A minibinder against a UpxY family antiterminator

Our starting design was a 63-residue minibinder that laid four strands against the helices and loops of its target, a UpxY family transcription antiterminator from Alistipes.

Here is the target, possibly one domain of the protein: MIDLPEKEHWYALRIFHNKIGTIKARIDRCGFQSYIPMRTVERITEGRLKHVAEPVIPSLLFIRTPREYVEAIRKDPASYASVYCFPGTSTPAEISDHEMEIFMFVTKVGSDRLETVDLALAKGDRIRVTAGIFKGAEGYIARVHNAKRLIVAIEGVAAIATTYIPKSYIEKISL

And here is the starting binder: MKKETFKLEKEVKKGKRIAPVFLRIEKRGKKVRRSYLVVTSEPKVYRLTEKQLKKFLKKFKSQ

The predicted pose of the binder on its target:
């Protein structure tokens, strides 16, 4: 019997054929962290306005597990899962805790205004938000639907636009 | 050539949590080898033969 101490890392997966709920529930019951970016949208059902949560990006699941768990999911045909990997490799790409925490913060706080955008918009000077409900967030600024909006992204995986951010709330993170 | 697949075999209870048990199937030409992967929340990863899994589960209390 070989006991292997393992670190947990954040990974991104695409899971299809309606397996995402089952796999996420299992990850949660194991005691690991998982995340699906959710947005709140308004629906009219039987003449009543309801606020409904839905995934911003269908099929996308983030999990914080040992690498071997991610590999087992990927190599189980019943999972219908693929894993985001480092460019040019079959190695599951690790997402830093810092970047993932920012991503979760922004997508939870801005859940009524989220919209997926092209990854290419997550470019230019990196900024930090200094005031307002997104204070402490980091990301990029890009024009989306004729407004300058905060863009938060996980490299190679997803970019999400939030709401308009006043220029006075923004400072560059540079050297 | 070596080919490896996994199948979720079962979930075993450990306190308020579960540990998944994956069957690992390794094919090398006509030969097939079976082993088990158990992932716990500490986390620890155990790679076990069938005999080792049976012994592991006897020590590993379901709660």

Every structure and outcome here came from computational prediction, with nothing measured in an assay.

The binder's first strand met target R26, R29 and K75, its middle strands covered target C30, F32, Y69 and A72, and its fourth ran beside the target's N-terminus. A script chose the mutations, always in the binder, and applied them to the baseline, meaning the best design so far. Only a variant that beat the baseline was carried forward.

We begin with V45→L. The valine lay against target E6 and E68 and shared a backbone hydrogen bond with target L4. The predicted outcome was a loss of affinity. Leucine touched target P66 and E68 but lacked that bond, perhaps because it holds a strand less readily than beta-branched valine.

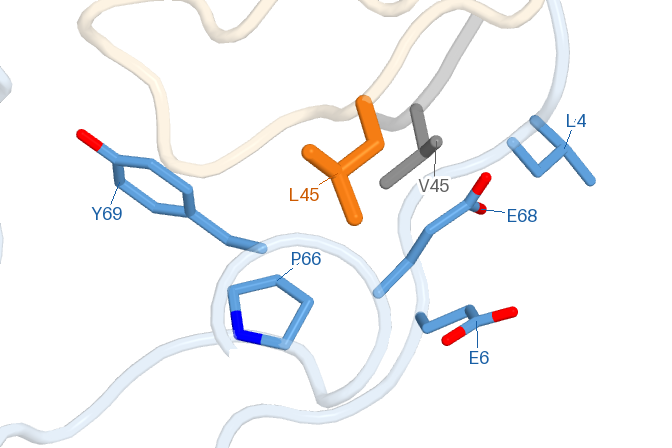
V45→L, with the old side chain gray, the new one orange, and target L4, E6, P66 and E68 blue. In every panel, a dashed line is a polar contact in that particular model; the text goes by what most predictions agree on, which may be fewer bonds.

Next came L37→I with P43→S. The leucine had touched target E68, and the proline target E8, F32 and P66. The modelled interface was likely far worse than the baseline's. Isoleucine found no lasting partner, and serine kept only target F32. Lost packing or a looser loop could explain this, though we cannot separate the two mutations.

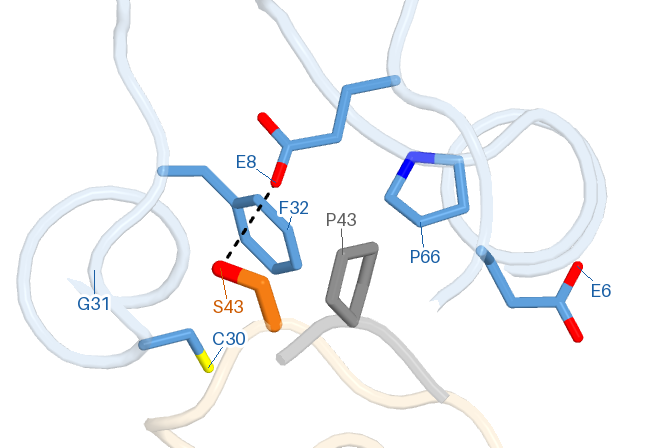
P43→S beside target E8, F32 and P66.

Now take F6→H with K7→R. The phenylalanine rested on target A72 and K75, bonding to the latter's backbone, while the lysine grazed target D76. Predicted binding was sharply down. Histidine kept those contacts and added target D76, and arginine stayed peripheral. A polar ring may suit this patch poorly, although either mutation could be responsible.

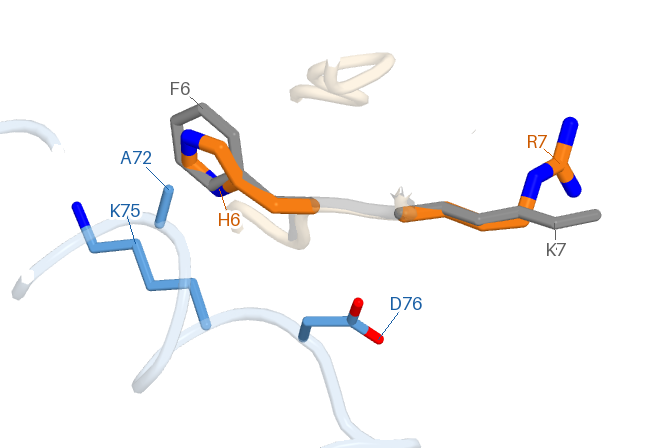
F6→H and K7→R near target A72, K75 and D76.

F6→M alone replaced the same ring over target A72 and K75. This variant's computed affinity decreased greatly. Methionine retained the contacts and also reached target D76, while binder L37 and P43 each lost some packing. Phenylalanine's particular shape probably mattered more than simply reaching those neighbours.

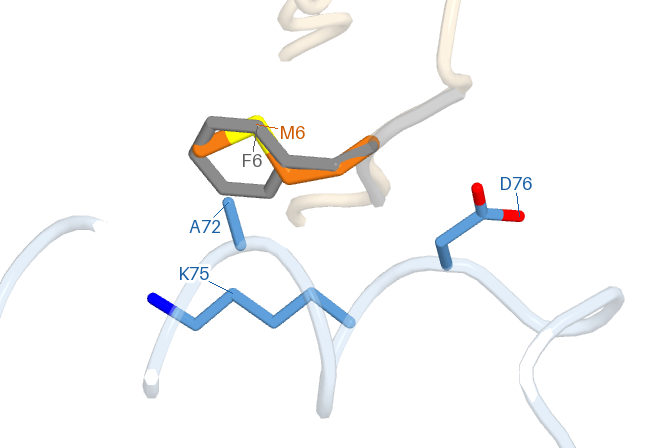
F6→M beside target A72, K75 and D76.

F56→Y changed a residue in the binder's helix that had no regular contact with the target. The prediction was a loss of affinity. Tyrosine made none either, but binder P43 left target F32 and P66 amid other packing shifts, so the effect was presumably indirect.

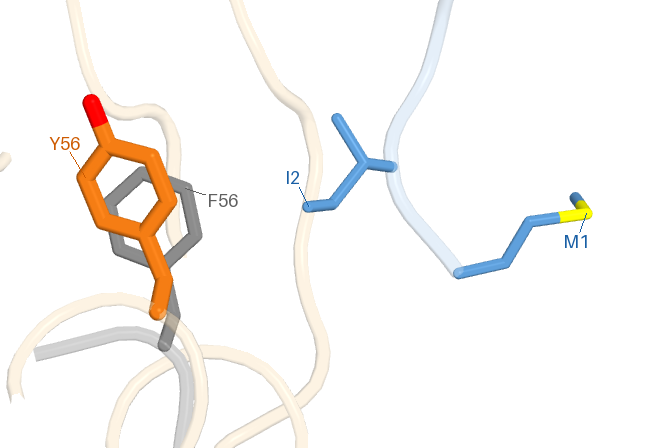
F56→Y with target M1 and I2.

Then came R17→W with F56→W. The arginine, on the second strand, lay against target C30 and G31, while the phenylalanine was outside the interface. Modelled binding was likely worse than the baseline's. Binder W17 touched target R29 and G31, and binder W56 remained unengaged. Losing this position's contact with target C30 may have hurt, but so may the helix mutation.

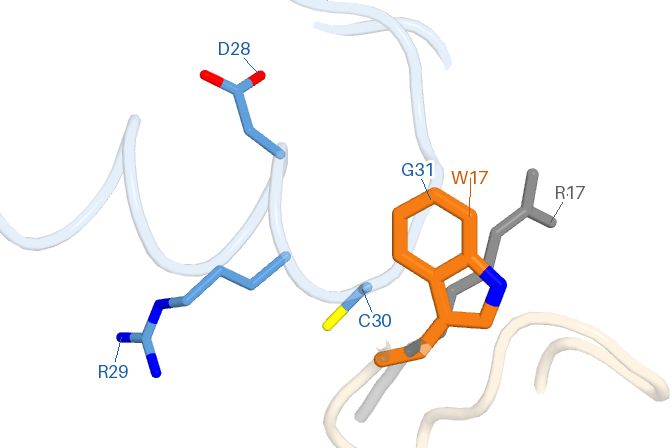
R17→W near target R29, C30 and G31.

Consider L8→T. This first-strand leucine leaned on target R26, and its backbone hydrogen bonded to target D76. The computed call was that binding fell steeply. No reliable pose emerged, so we can only suspect that a short, polar side chain could not replace leucine's packing.

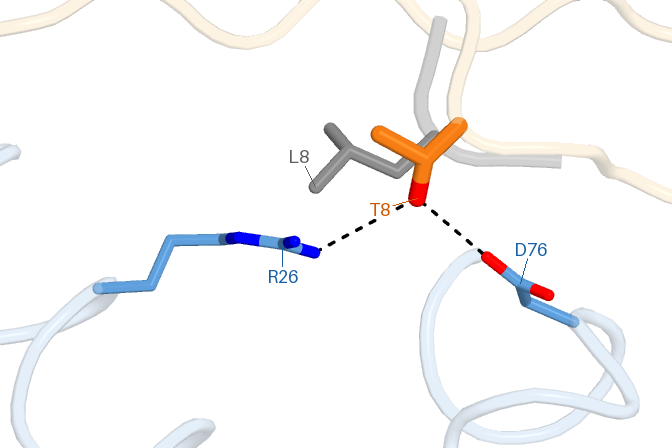
L8→T with target R26 and D76.

Q52→F altered a helix residue that only brushed target M1. The variant's expected affinity decreased greatly. Phenylalanine made no stable contact, and binder P20 and P43 shifted their packing. The contacts do not readily explain so large a drop.

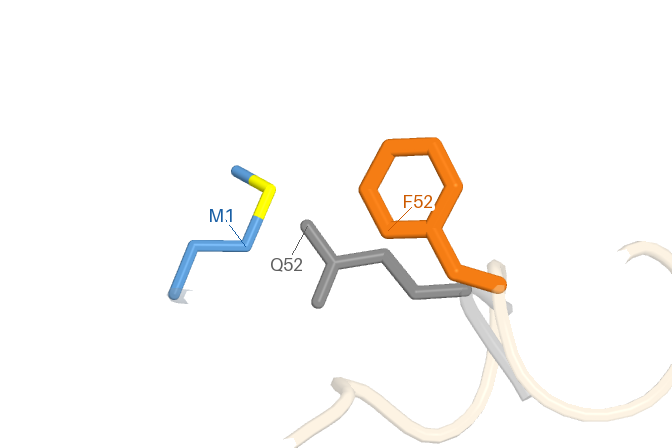
Q52→F with target M1.

With E11→W we return to the first strand, where the glutamate formed salt bridges with target R26 and R29. The predicted outcome was a large loss of affinity. The binder could no longer be placed with confidence. Plausibly these arginines needed an acidic partner, which a bulky neutral ring could not supply.

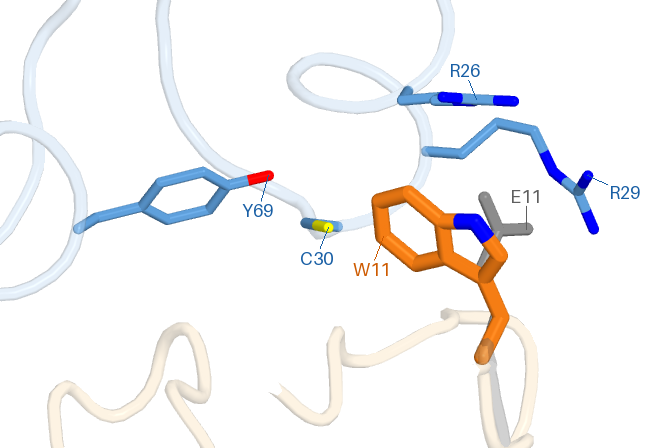
E11→W with target R26 and R29.

Next was I18→V with K44→H. The isoleucine touched target R29 and C30 and bonded to the former's backbone, and the lysine made a salt bridge with target D3. The computed interface was likely much poorer than the baseline's. Valine preserved its predecessor's contacts, whereas histidine merely skimmed target I2, L4 and P5. That points toward the lost hold on target D3, without isolating it.

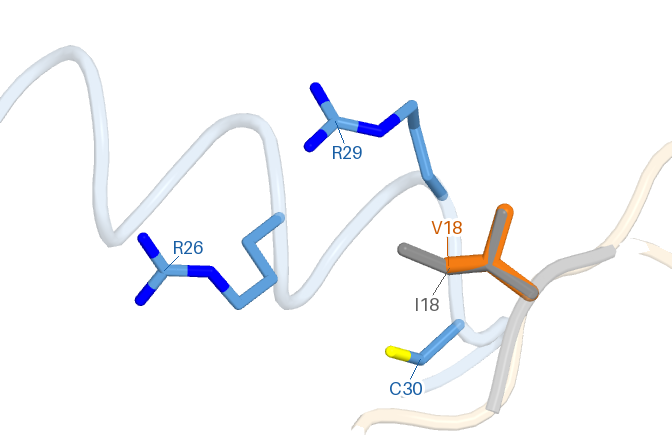
I18→V beside target R26, R29 and C30.

L8→V came with T40→Q. The leucine had engaged target R26 and D76, while the third-strand threonine scarcely reached target F32. Predicted binding was far down. The binder adopted a different pose, with valine disengaged and glutamine against target Y69, A72 and I73, plus a backbone hydrogen bond to target R26. These new contacts apparently did not compensate for leaving the original arrangement.

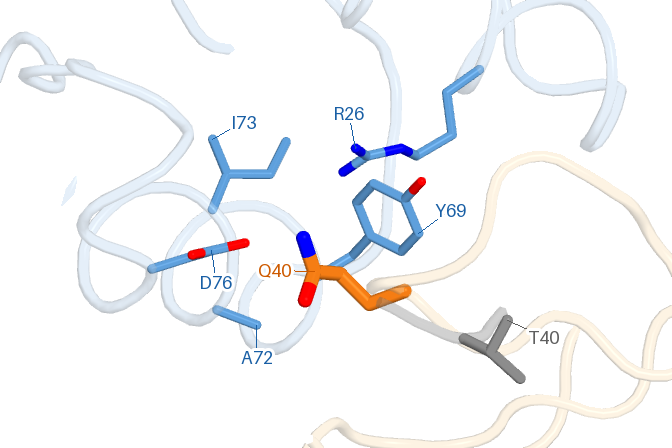
T40→Q, with the old binder laid onto the new pose, near target R26, Y69, A72 and I73.

Now consider F6→Y with V45→K, replacing the ring on target A72 and K75 and the valine beside target L4, E6 and E68. This variant's modelled affinity decreased. Tyrosine kept the ring's contacts and hydrogen bonded to target E68. Lysine formed salt bridges with target D3 and E68 but lost the backbone bond to target L4. The new polar pairs may not have repaid the cost of shedding water.

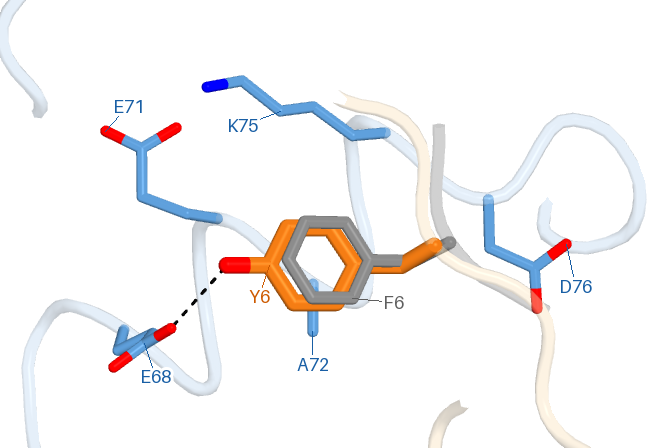
F6→Y near target E68, A72 and K75.

F6→W with R17→M changed that same ring and the arginine on target C30 and G31. The prediction was a large loss of affinity. Tryptophan still covered the patch but lost the backbone bond to target K75, and methionine kept only target G31. The binder's fourth strand also lost bonds to target D3 and L4. The larger ring might have displaced the sheet, though it was not tested alone.

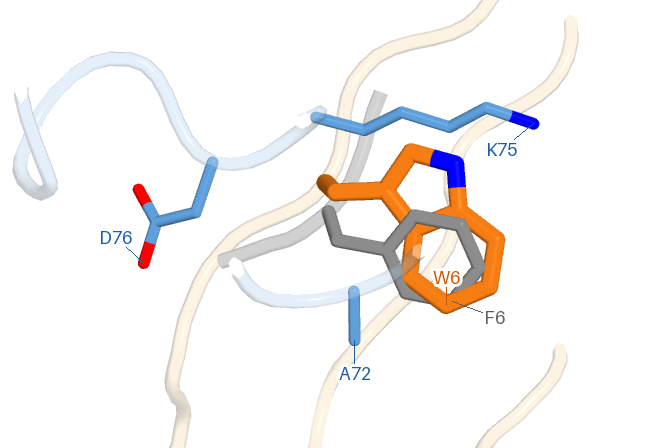
F6→W beside target A72, K75 and D76.

Y46→F removed the hydroxyl from a fourth-strand tyrosine resting on target D3. The predicted interface was likely far worse than the baseline's. Phenylalanine met target I2 instead, and binder P43 came away from target E8 and F32. The hydroxyl may have helped keep the ring beside the polar aspartate.

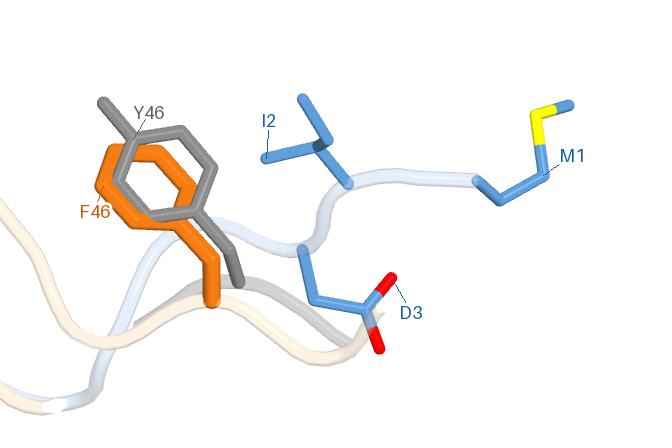
Y46→F near target M1, I2 and D3.

Then E4→M was paired with F6→M. The glutamate had a salt bridge with target K75, which the ring also touched along with target A72. Computed binding was sharply down. Both methionines made packing contacts, but the salt bridge and backbone bond to target K75 disappeared. Since F6→M had fared very badly alone, the bridge's own worth remained unclear.

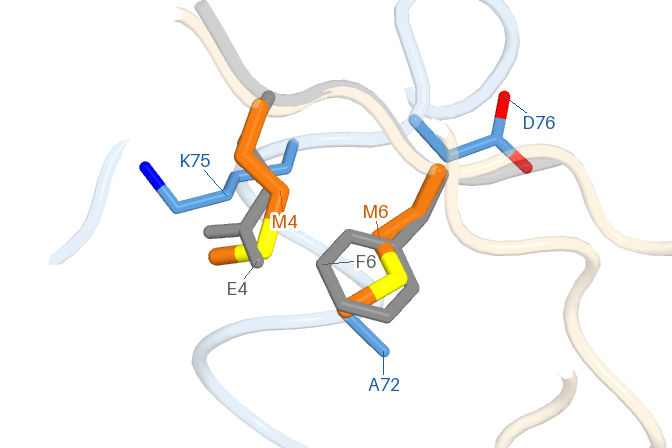
E4→M and F6→M beside target A72, K75 and D76.

K44→R changed the fourth-strand lysine that paired with target D3. The variant's predicted affinity increased, and it became the baseline. Arginine hydrogen bonded to the backbone of target D3 in place of the salt bridge, while binder E11 stopped packing against target R26. Its long reach and multiple donors may secure the target's N-terminal segment better than lysine or histidine could.

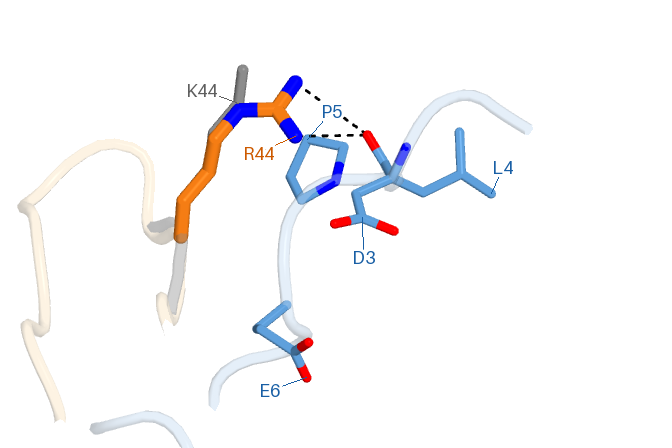
K44→R near target D3, L4, P5 and E6.

On that baseline came P20→Q with R28→E. The second-strand proline sat against target C30 and Y69, and the arginine had no persistent target partner. The modelled interface was likely better than the baseline's, so both mutations were kept. Glutamine hydrogen bonded to target Y69 and the backbone of target R26, and lay against target R26 and C30, while glutamate stayed unengaged. Elsewhere binder R47 gained a salt bridge with target E6, although binder E11 lost its bridge to target R26 and binder I18 its backbone bond to target R29. Glutamine's bonds offer a plausible explanation, but the charge reversal could also have contributed.

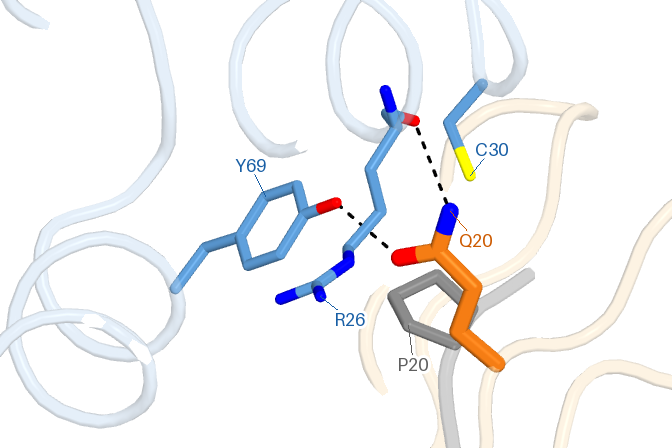
P20→Q beside target R26, C30 and Y69.

The best design therefore carried P20→Q, R28→E and K44→R. Its interface was confidently modelled, and it was predicted to bind far better than the start.

Here is its sequence: MKKETFKLEKEVKKGKRIAQVFLRIEKEGKKVRRSYLVVTSEPRVYRLTEKQLKKFLKKFKSQ

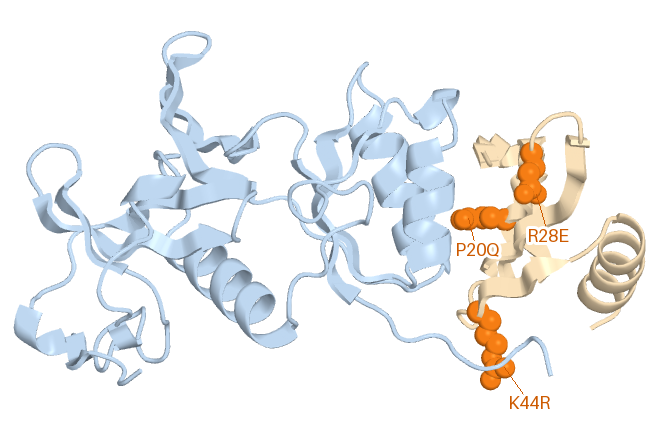
The final complex, with the target pale blue, the binder pale orange, and the side chains from P20→Q, R28→E and K44→R as orange spheres.

So what does this target want? On the binder's first strand, the predictions favored phenylalanine at 6 over target A72 and K75, leucine at 8 against target R26, and an acid at 11 facing target R29. In the middle, they favored glutamine at 20, bonding to target R26 and Y69, tested only together with glutamate at 28. Binder F22 and V39 supplied nonpolar packing there but were never varied. Toward the target's N-terminus, they favored arginine at 44 for the backbone of target D3, followed by valine and tyrosine, with binder L37 and P43 left in place.

The predictions discouraged swapping the ring at binder position 6, shortening 8, putting neutral bulk at 11, or introducing different aromatics at 52 and 56 in the helix. Nor did they reliably reward extra contacts, especially when those came with a changed pose.